Researcher: The surface this binder covers is a pair of helical stretches and their connecting loop on a bacterial antitoxin. The binder is a 94-residue minibinder.

Target sequence: MELNIRPSADLRNKYNEISKQCRETREAVIITVNGRGDTAVLGLQDYKQMKAELELLRTLAEAEDDVKSGRVGSMQESLDRLRESLVNRKNENV

Starting binder: SPAENFKLLLAFVRDLVNAENDVEDAREALDAVDEDDEDYDDLKAELNDAAFNVAMIVIDYGEKLHKRMPKLRNAYAVKKLLKQFIDDAYAVVQ

Backbone model:
């Protein structure tokens, strides 16, 4: 099985195949130059998903330090303020 | 359970990315017309509605995360990240 590895010429000549492969496999395609891995091509939606997941997970890890250090406040009060502010903003713009 | 919490986080990121894509699509549609176009006001309203939807997704999942992850309750890092997602969506509106 091809392990999602393609020569760099395929970017010029077979882009639609690579794009389809990224979407269908949900994995990166490794582009080689002179037989060595050089670049990874990933579907845009998978990239966006991965980036957001990493940011959220990193933030949850940081939250443990916040709690230990007393950097806390009412989550429900903060969410209530945001909701109220957004409703007011929407009413003003209509 | 840890597995249910992880599934909640994945659902949040999925819905967030989809809503952010809608903001980008609405921005592109607005940018494709001039300010004196008859559709301009409607497209601007659609862009504002898309940003509002991002905000509501963030707030609704923030409440679910708050309820299910009590050890991280009220951590400032989580509150800051949720606000950042909302602010980033409204930055696209400008």
């Amino acid at each position: 099985m091809e392990l999602n590895i393609r020569p760099s010429a395929d970017l010029r000549n077979k882009y639609n195949e690579i794009s389809k492969q990224c979407r269908e496999t949900r994995e990166a395609v490794i582009i080689t130059v002179n037989g060595r891995g050089d670049t990874a091509v990933l579907g845009l939606q998978d990239y966006k998903q991965m980036k957001a997941e990493l940011e959220l997970l990193r933030t949850l890890a940081e939250a443990e330090d916040d709690v230990k250090s007393g950097r806390v406040g009412s989550m429900q009060e903060s969410l209530d303020r945001l909701r109220e502010s957004l409703v007011n903003r929407k009413n003003e713009n209509v | 359970s840890p597995a249910e919490n992880f599934k909640l986080l994945l659902a949040f990121v999925r819905d967030l990315v989809n809503a952010e894509n809608d903001v980008e699509d609405a921005r592109e549609a607005l940018d494709a017309v001039d300010e004196d176009d008859e559709d301009y006001d409607d497209l601007k309203a659609e862009l504002n509605d898309a940003a509002f939807n991002v905000a509501m997704i963030v707030i609704d999942y923030g409440e679910k995360l708050h309820k299910r992850m009590p050890k991280l309750r009220n951590a400032y890092a989580v509150k800051k990240l949720l606000k950042q997602f909302i602010d980033d969506a409204y930055a696209v509106v400008q």

Modeller: That surface mixes leucines and charged side chains with accessible loop backbone. All structures and binding changes here are computed predictions, not measurements.

Researcher: Binder Leu9, in helix 1, rests against target Leu56 and Leu60. Tell me if L9Y compromises binding.

Modeller: Yes, predicted binding is compromised. The mutant cannot be placed reliably, so its contacts are unknown. Tyrosine may be too bulky or polar for this leucine patch.

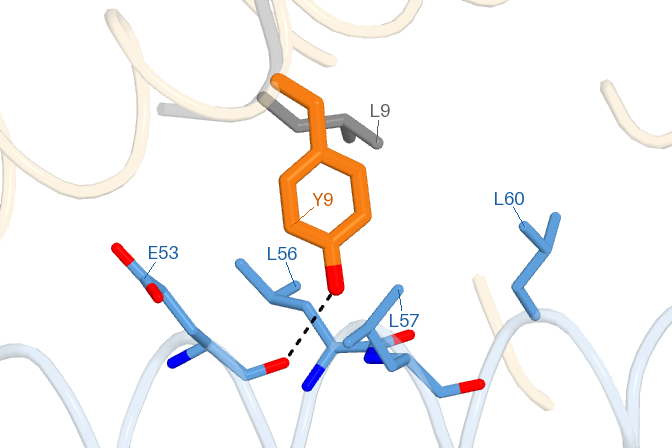
L9Y, with the old side chain gray, the new one orange, and target Glu53, Leu56, Leu57 and Leu60 blue. In every panel, a dashed line is a polar contact in that particular model; only those that persist from model to model count as bonds in the text.

Researcher: In binder helix 4, Leu81 touches target Glu55, Leu56 and Thr59. Assess whether L81K damages binding.

Modeller: It doesn't; predicted binding improves, and this mutant becomes the parent, the design that further mutations build on. Lys81 keeps the Thr59 contact and forms a salt bridge with Glu55. Charge pairing probably helps, though contacts also shift elsewhere.

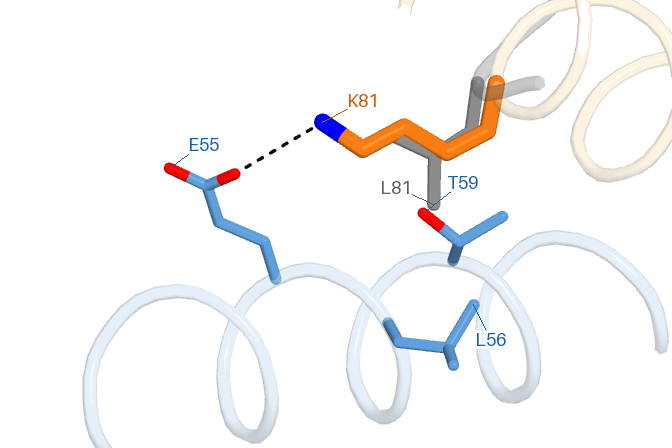
L81K beside target Glu55, Leu56 and Thr59.

Researcher: Binder Lys79, also in helix 4, hydrogen-bonds to the backbone of target Gly73 and touches Met75 and Ser78. Should K79N be avoided?

Modeller: Yes, modelled binding drops. Asn79 retains only the Ser78 contact, probably because it is too short to reach the loop backbone.

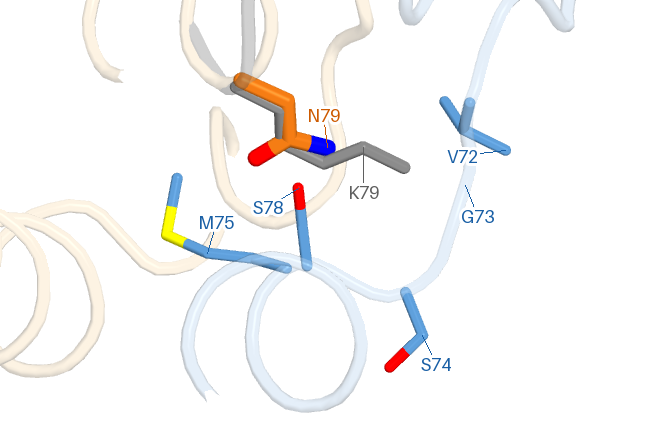
K79N beside target Gly73, Met75 and Ser78.

Researcher: Binder Leu10, in helix 1, lies against target Glu53. Could you check whether L10N gives the target a stronger partner than the parent?

Modeller: No, a weaker one is predicted. Asn10 hardly reaches Glu53, suggesting that this small polar side chain offers too little packing surface.

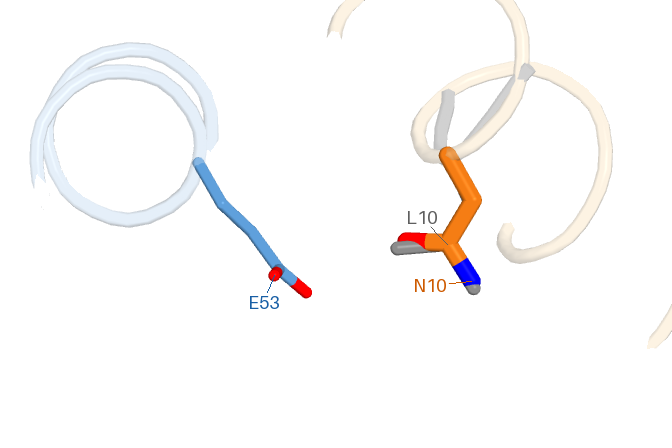
L10N beside target Glu53.

Researcher: In the parent, Leu9 now touches target Leu56 and Leu57. Evaluate the effect of L9S on affinity.

Modeller: Predicted affinity decreases. Ser9 only grazes target Leu56 and Leu60, probably leaving the hydrophobic patch poorly covered.

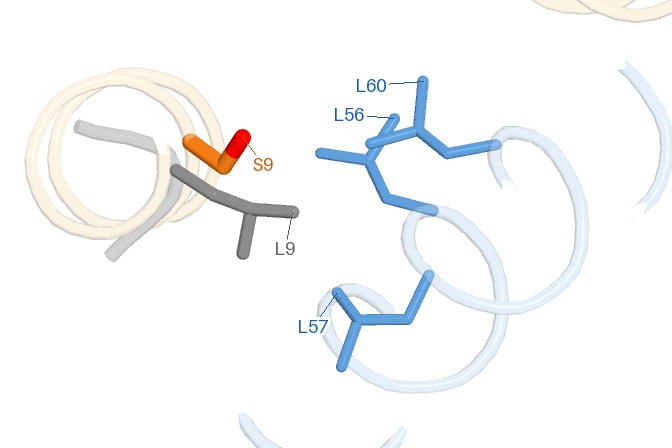
L9S beside target Leu56, Leu57 and Leu60.

Researcher: Val17, in binder helix 1, sits against target Lys48. Tell me if V17D compromises binding.

Modeller: Yes, predicted binding is severely compromised, and no reliable bound arrangement emerges. Aspartate could in principle pair with lysine, but valine may be covering the lysine's hydrocarbon stem, where burying a charge would be costly.

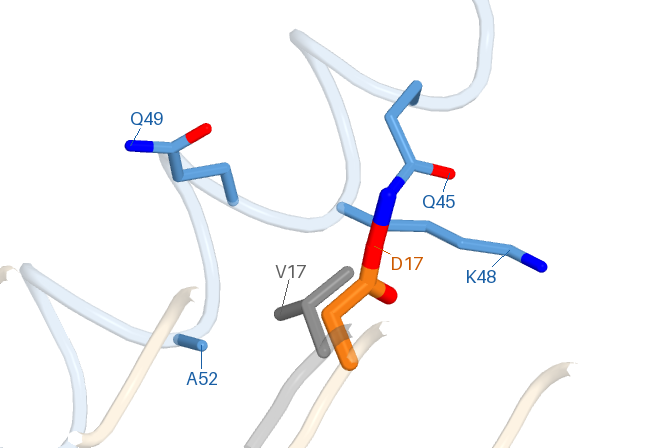
V17D beside target Gln45, Lys48, Gln49 and Ala52.

Researcher: Assess whether L9R damages binding by replacing the binder leucine that meets target Leu56 and Leu57.

Modeller: It does; modelled binding suffers. Arg9 touches both leucines and adds a salt bridge to target Glu53, but binder Leu10 loses its contact with that glutamate. The bridge may not repay the cost of a charge beside the hydrophobic patch.

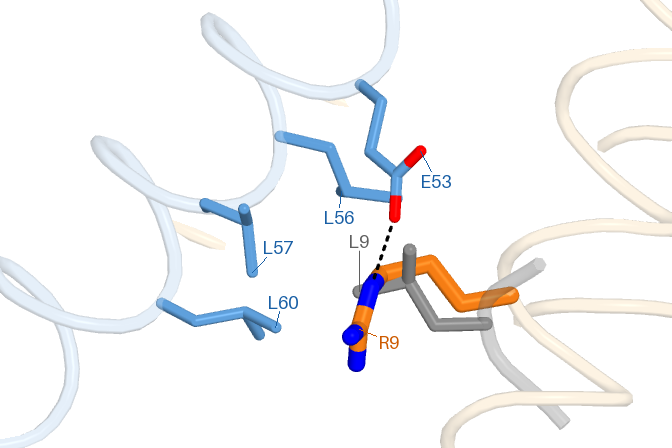
L9R beside target Glu53, Leu56, Leu57 and Leu60.

Researcher: Binder Lys79 still bonds to the backbone of target Gly73 and lies against Met75 and Ser78. Should K79Q be avoided?

Modeller: No, it boosts predicted binding and is carried forward. Gln79 keeps the hydrogen bond and both of those packing contacts. Glutamine apparently has the reach that asparagine lacks, though the contacts don't explain its advantage over lysine.

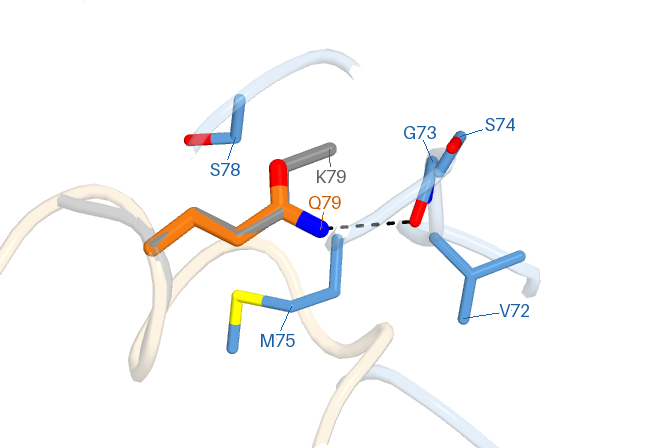
K79Q beside target Gly73, Met75 and Ser78.

Researcher: Ala55, in binder helix 2, touches target Leu86. Does A55G make a stronger partner than the parent?

Modeller: No, an equivalent one is predicted, so alanine stays. Gly55 scarcely contacts Leu86, but binder Met56 now meets it, which may compensate.

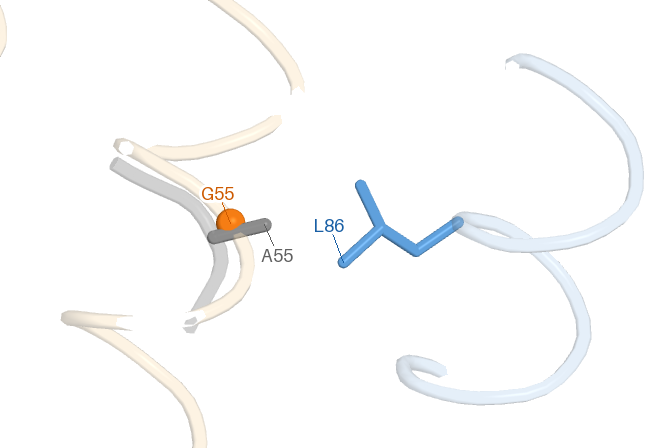
A55G beside target Leu86.

Researcher: Asn74, in binder helix 3, pairs backbone to backbone with target Gly73 and hydrogen-bonds to the backbone of Met75. Evaluate the effect of N74T on affinity.

Modeller: Computed affinity decreases. Thr74 preserves the backbone pairing but loses the Met75 bond and its packing against Gly73. Its short, branched side chain probably cannot stand in for the amide.

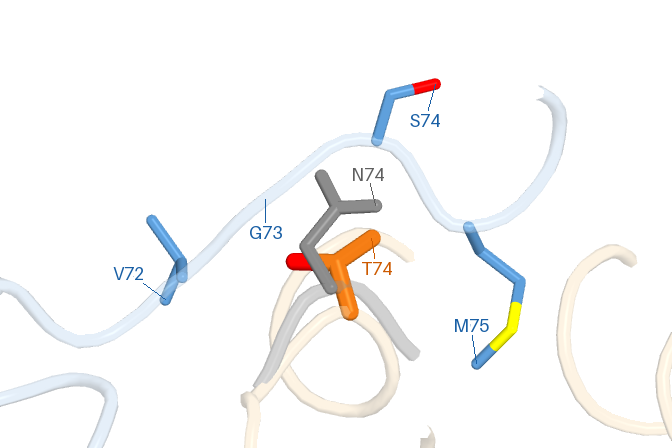
N74T beside target Val72, Gly73, Ser74 and Met75.

Researcher: His66, in binder helix 2, leans on target Met75. Tell me if H66V compromises binding.

Modeller: No, predicted binding is intact, though without a gain the parent stays. Val66 also touches Met75, so this contact seems not to need histidine's ring.

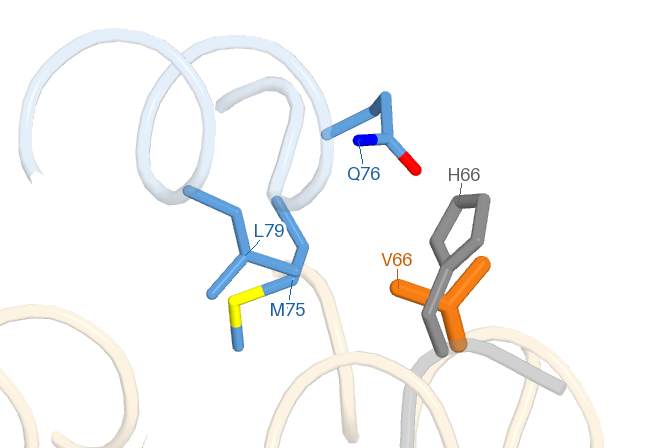
H66V beside target Met75, Gln76 and Leu79.

Researcher: Ala75, in the binder loop before helix 4, nestles against target Ala63 and Asp66. Assess whether A75N damages binding.

Modeller: It does; modelled binding suffers badly. Asn75 keeps only the Ala63 contact, while binder Leu72 loses its own contact with that alanine. The larger, polar side chain probably fits poorly in a tight space and displaces its neighbours.

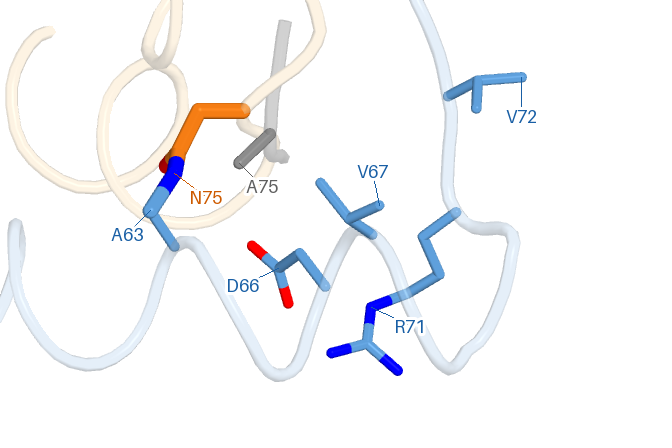
A75N beside target Ala63, Asp66, Val67, Arg71 and Val72.

Researcher: Binder Lys81 pairs with target Glu55 and touches Thr59. Should K81F be avoided?

Modeller: Yes, predicted binding drops. Phe81 lies against target Glu55, Leu56 and Thr59, as the starting leucine does, without a salt bridge. Both hydrophobic residues trail lysine, which supports charge pairing as the explanation.

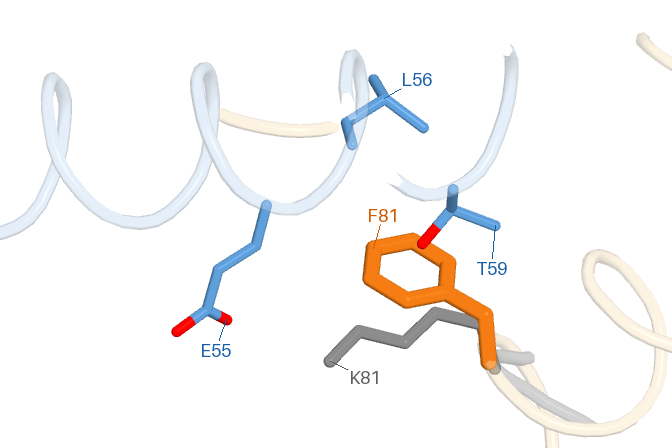
K81F beside target Glu55, Leu56 and Thr59.

Researcher: Binder Leu10 still rests on target Glu53. Could you check whether L10R makes a stronger partner?

Modeller: No, the prediction is an equivalent one, and leucine stays. Arg10 keeps the packing and adds a salt bridge to Glu53. Taken with L10N, this suggests that reaching the glutamate matters more than complementing its charge.

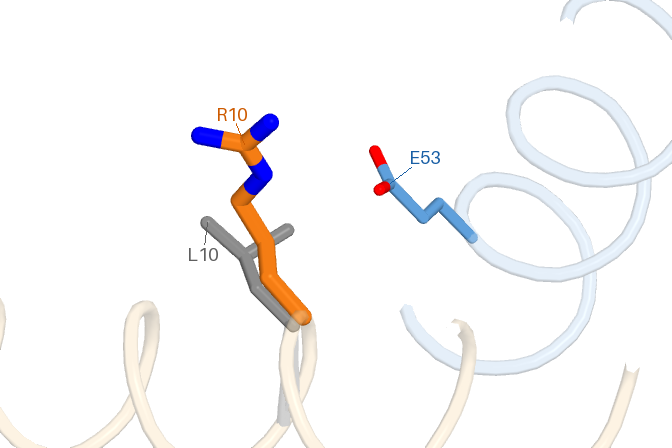
L10R beside target Glu53.

Researcher: Binder Asn74 bonds to the target backbone at Gly73 and Met75. Evaluate the effect of N74L on affinity.

Modeller: Predicted affinity decreases. Leu74 keeps the Gly73 pairing and touches Met75, but its side chain cannot hydrogen-bond. Threonine loses the same bond, making it the likely reason that asparagine is favored.

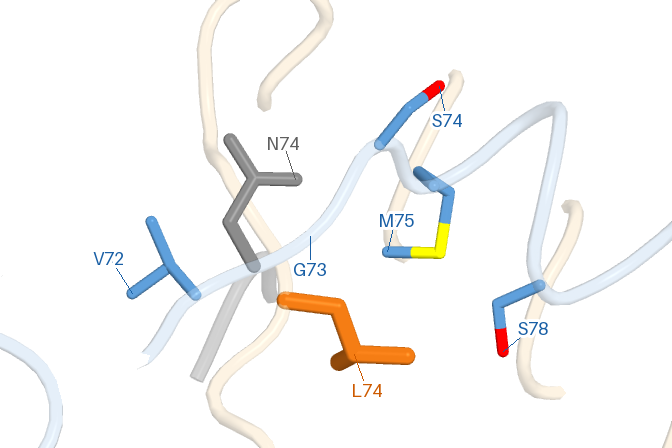
N74L beside target Gly73, Ser74 and Met75.

Researcher: Arg73, in binder helix 3, only brushes target Met75. Tell me if R73F compromises binding.

Modeller: It doesn't; it strengthens predicted binding, and this mutant becomes the parent. Phe73 settles against target Leu60 and Met75, while binder Leu9 shifts from target Leu57 to Leu60. The ring probably suits these nonpolar neighbours better than a charged group does.

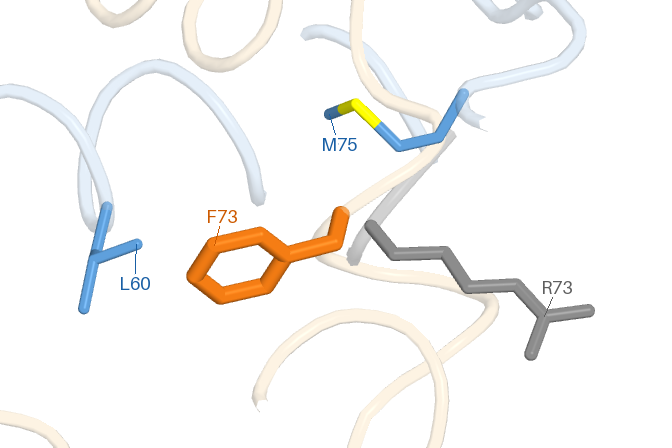
R73F beside target Leu60 and Met75.

Researcher: Glu24, in binder helix 1, forms a salt bridge with target Lys48. Assess whether E24K damages binding.

Modeller: It doesn't; modelled binding is stable, and the parent is retained. Lys24 loses the bridge and puts a like charge near Lys48, while binder Asn18 gains a hydrogen bond to target Gln45. That bond may compensate, or the bridge may contribute little.

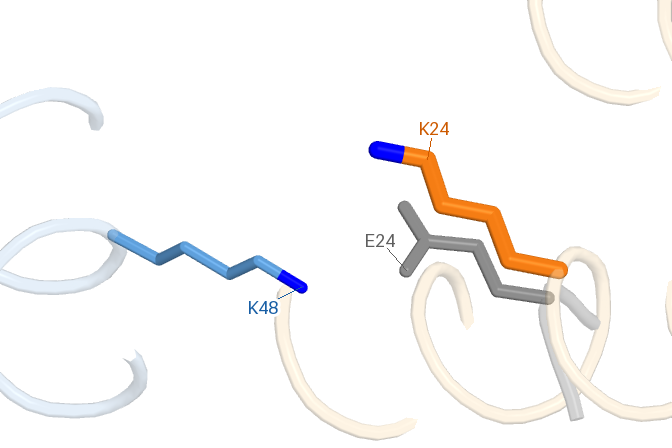
E24K beside target Lys48.

Researcher: Which design is best overall?

Modeller: The one combining L81K, K79Q and R73F, whose predicted binding is far better than that of the starting binder.

Its sequence: SPAENFKLLLAFVRDLVNAENDVEDAREALDAVDEDDEDYDDLKAELNDAAFNVAMIVIDYGEKLHKRMPKLFNAYAVQKKLKQFIDDAYAVVQ

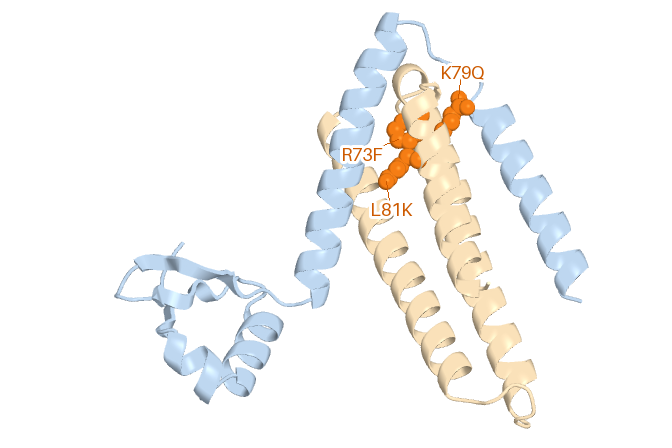
The whole final complex, with the target pale blue, the binder pale orange, and the side chains from R73F, K79Q and L81K as orange spheres.

Researcher: What does this target want from a binder?

Modeller: The predictions favor nonpolar cover for target Leu56, Leu60 and Met75, with leucine at binder position 9 and phenylalanine at 73. Around the target loop, they favor amides that reach its backbone, namely binder Asn74 and Gln79, with a small alanine at 75. Binder position 81 does best with lysine facing target Glu55, and position 10 accepts leucine or arginine against target Glu53. Binder Tyr76 also bonds to the loop backbone, and Phe52 and Tyr90 cover target Leu86, though no mutant tests them.

Above all, the predictions argue against aspartate in place of binder Val17 and asparagine in place of Ala75. They also disfavor tyrosine, serine or arginine at binder position 9, asparagine at 10 or 79, threonine or leucine at 74, and leucine or phenylalanine at 81. Positions 24, 55 and 66 tolerate the substitutions examined, with no predicted gain.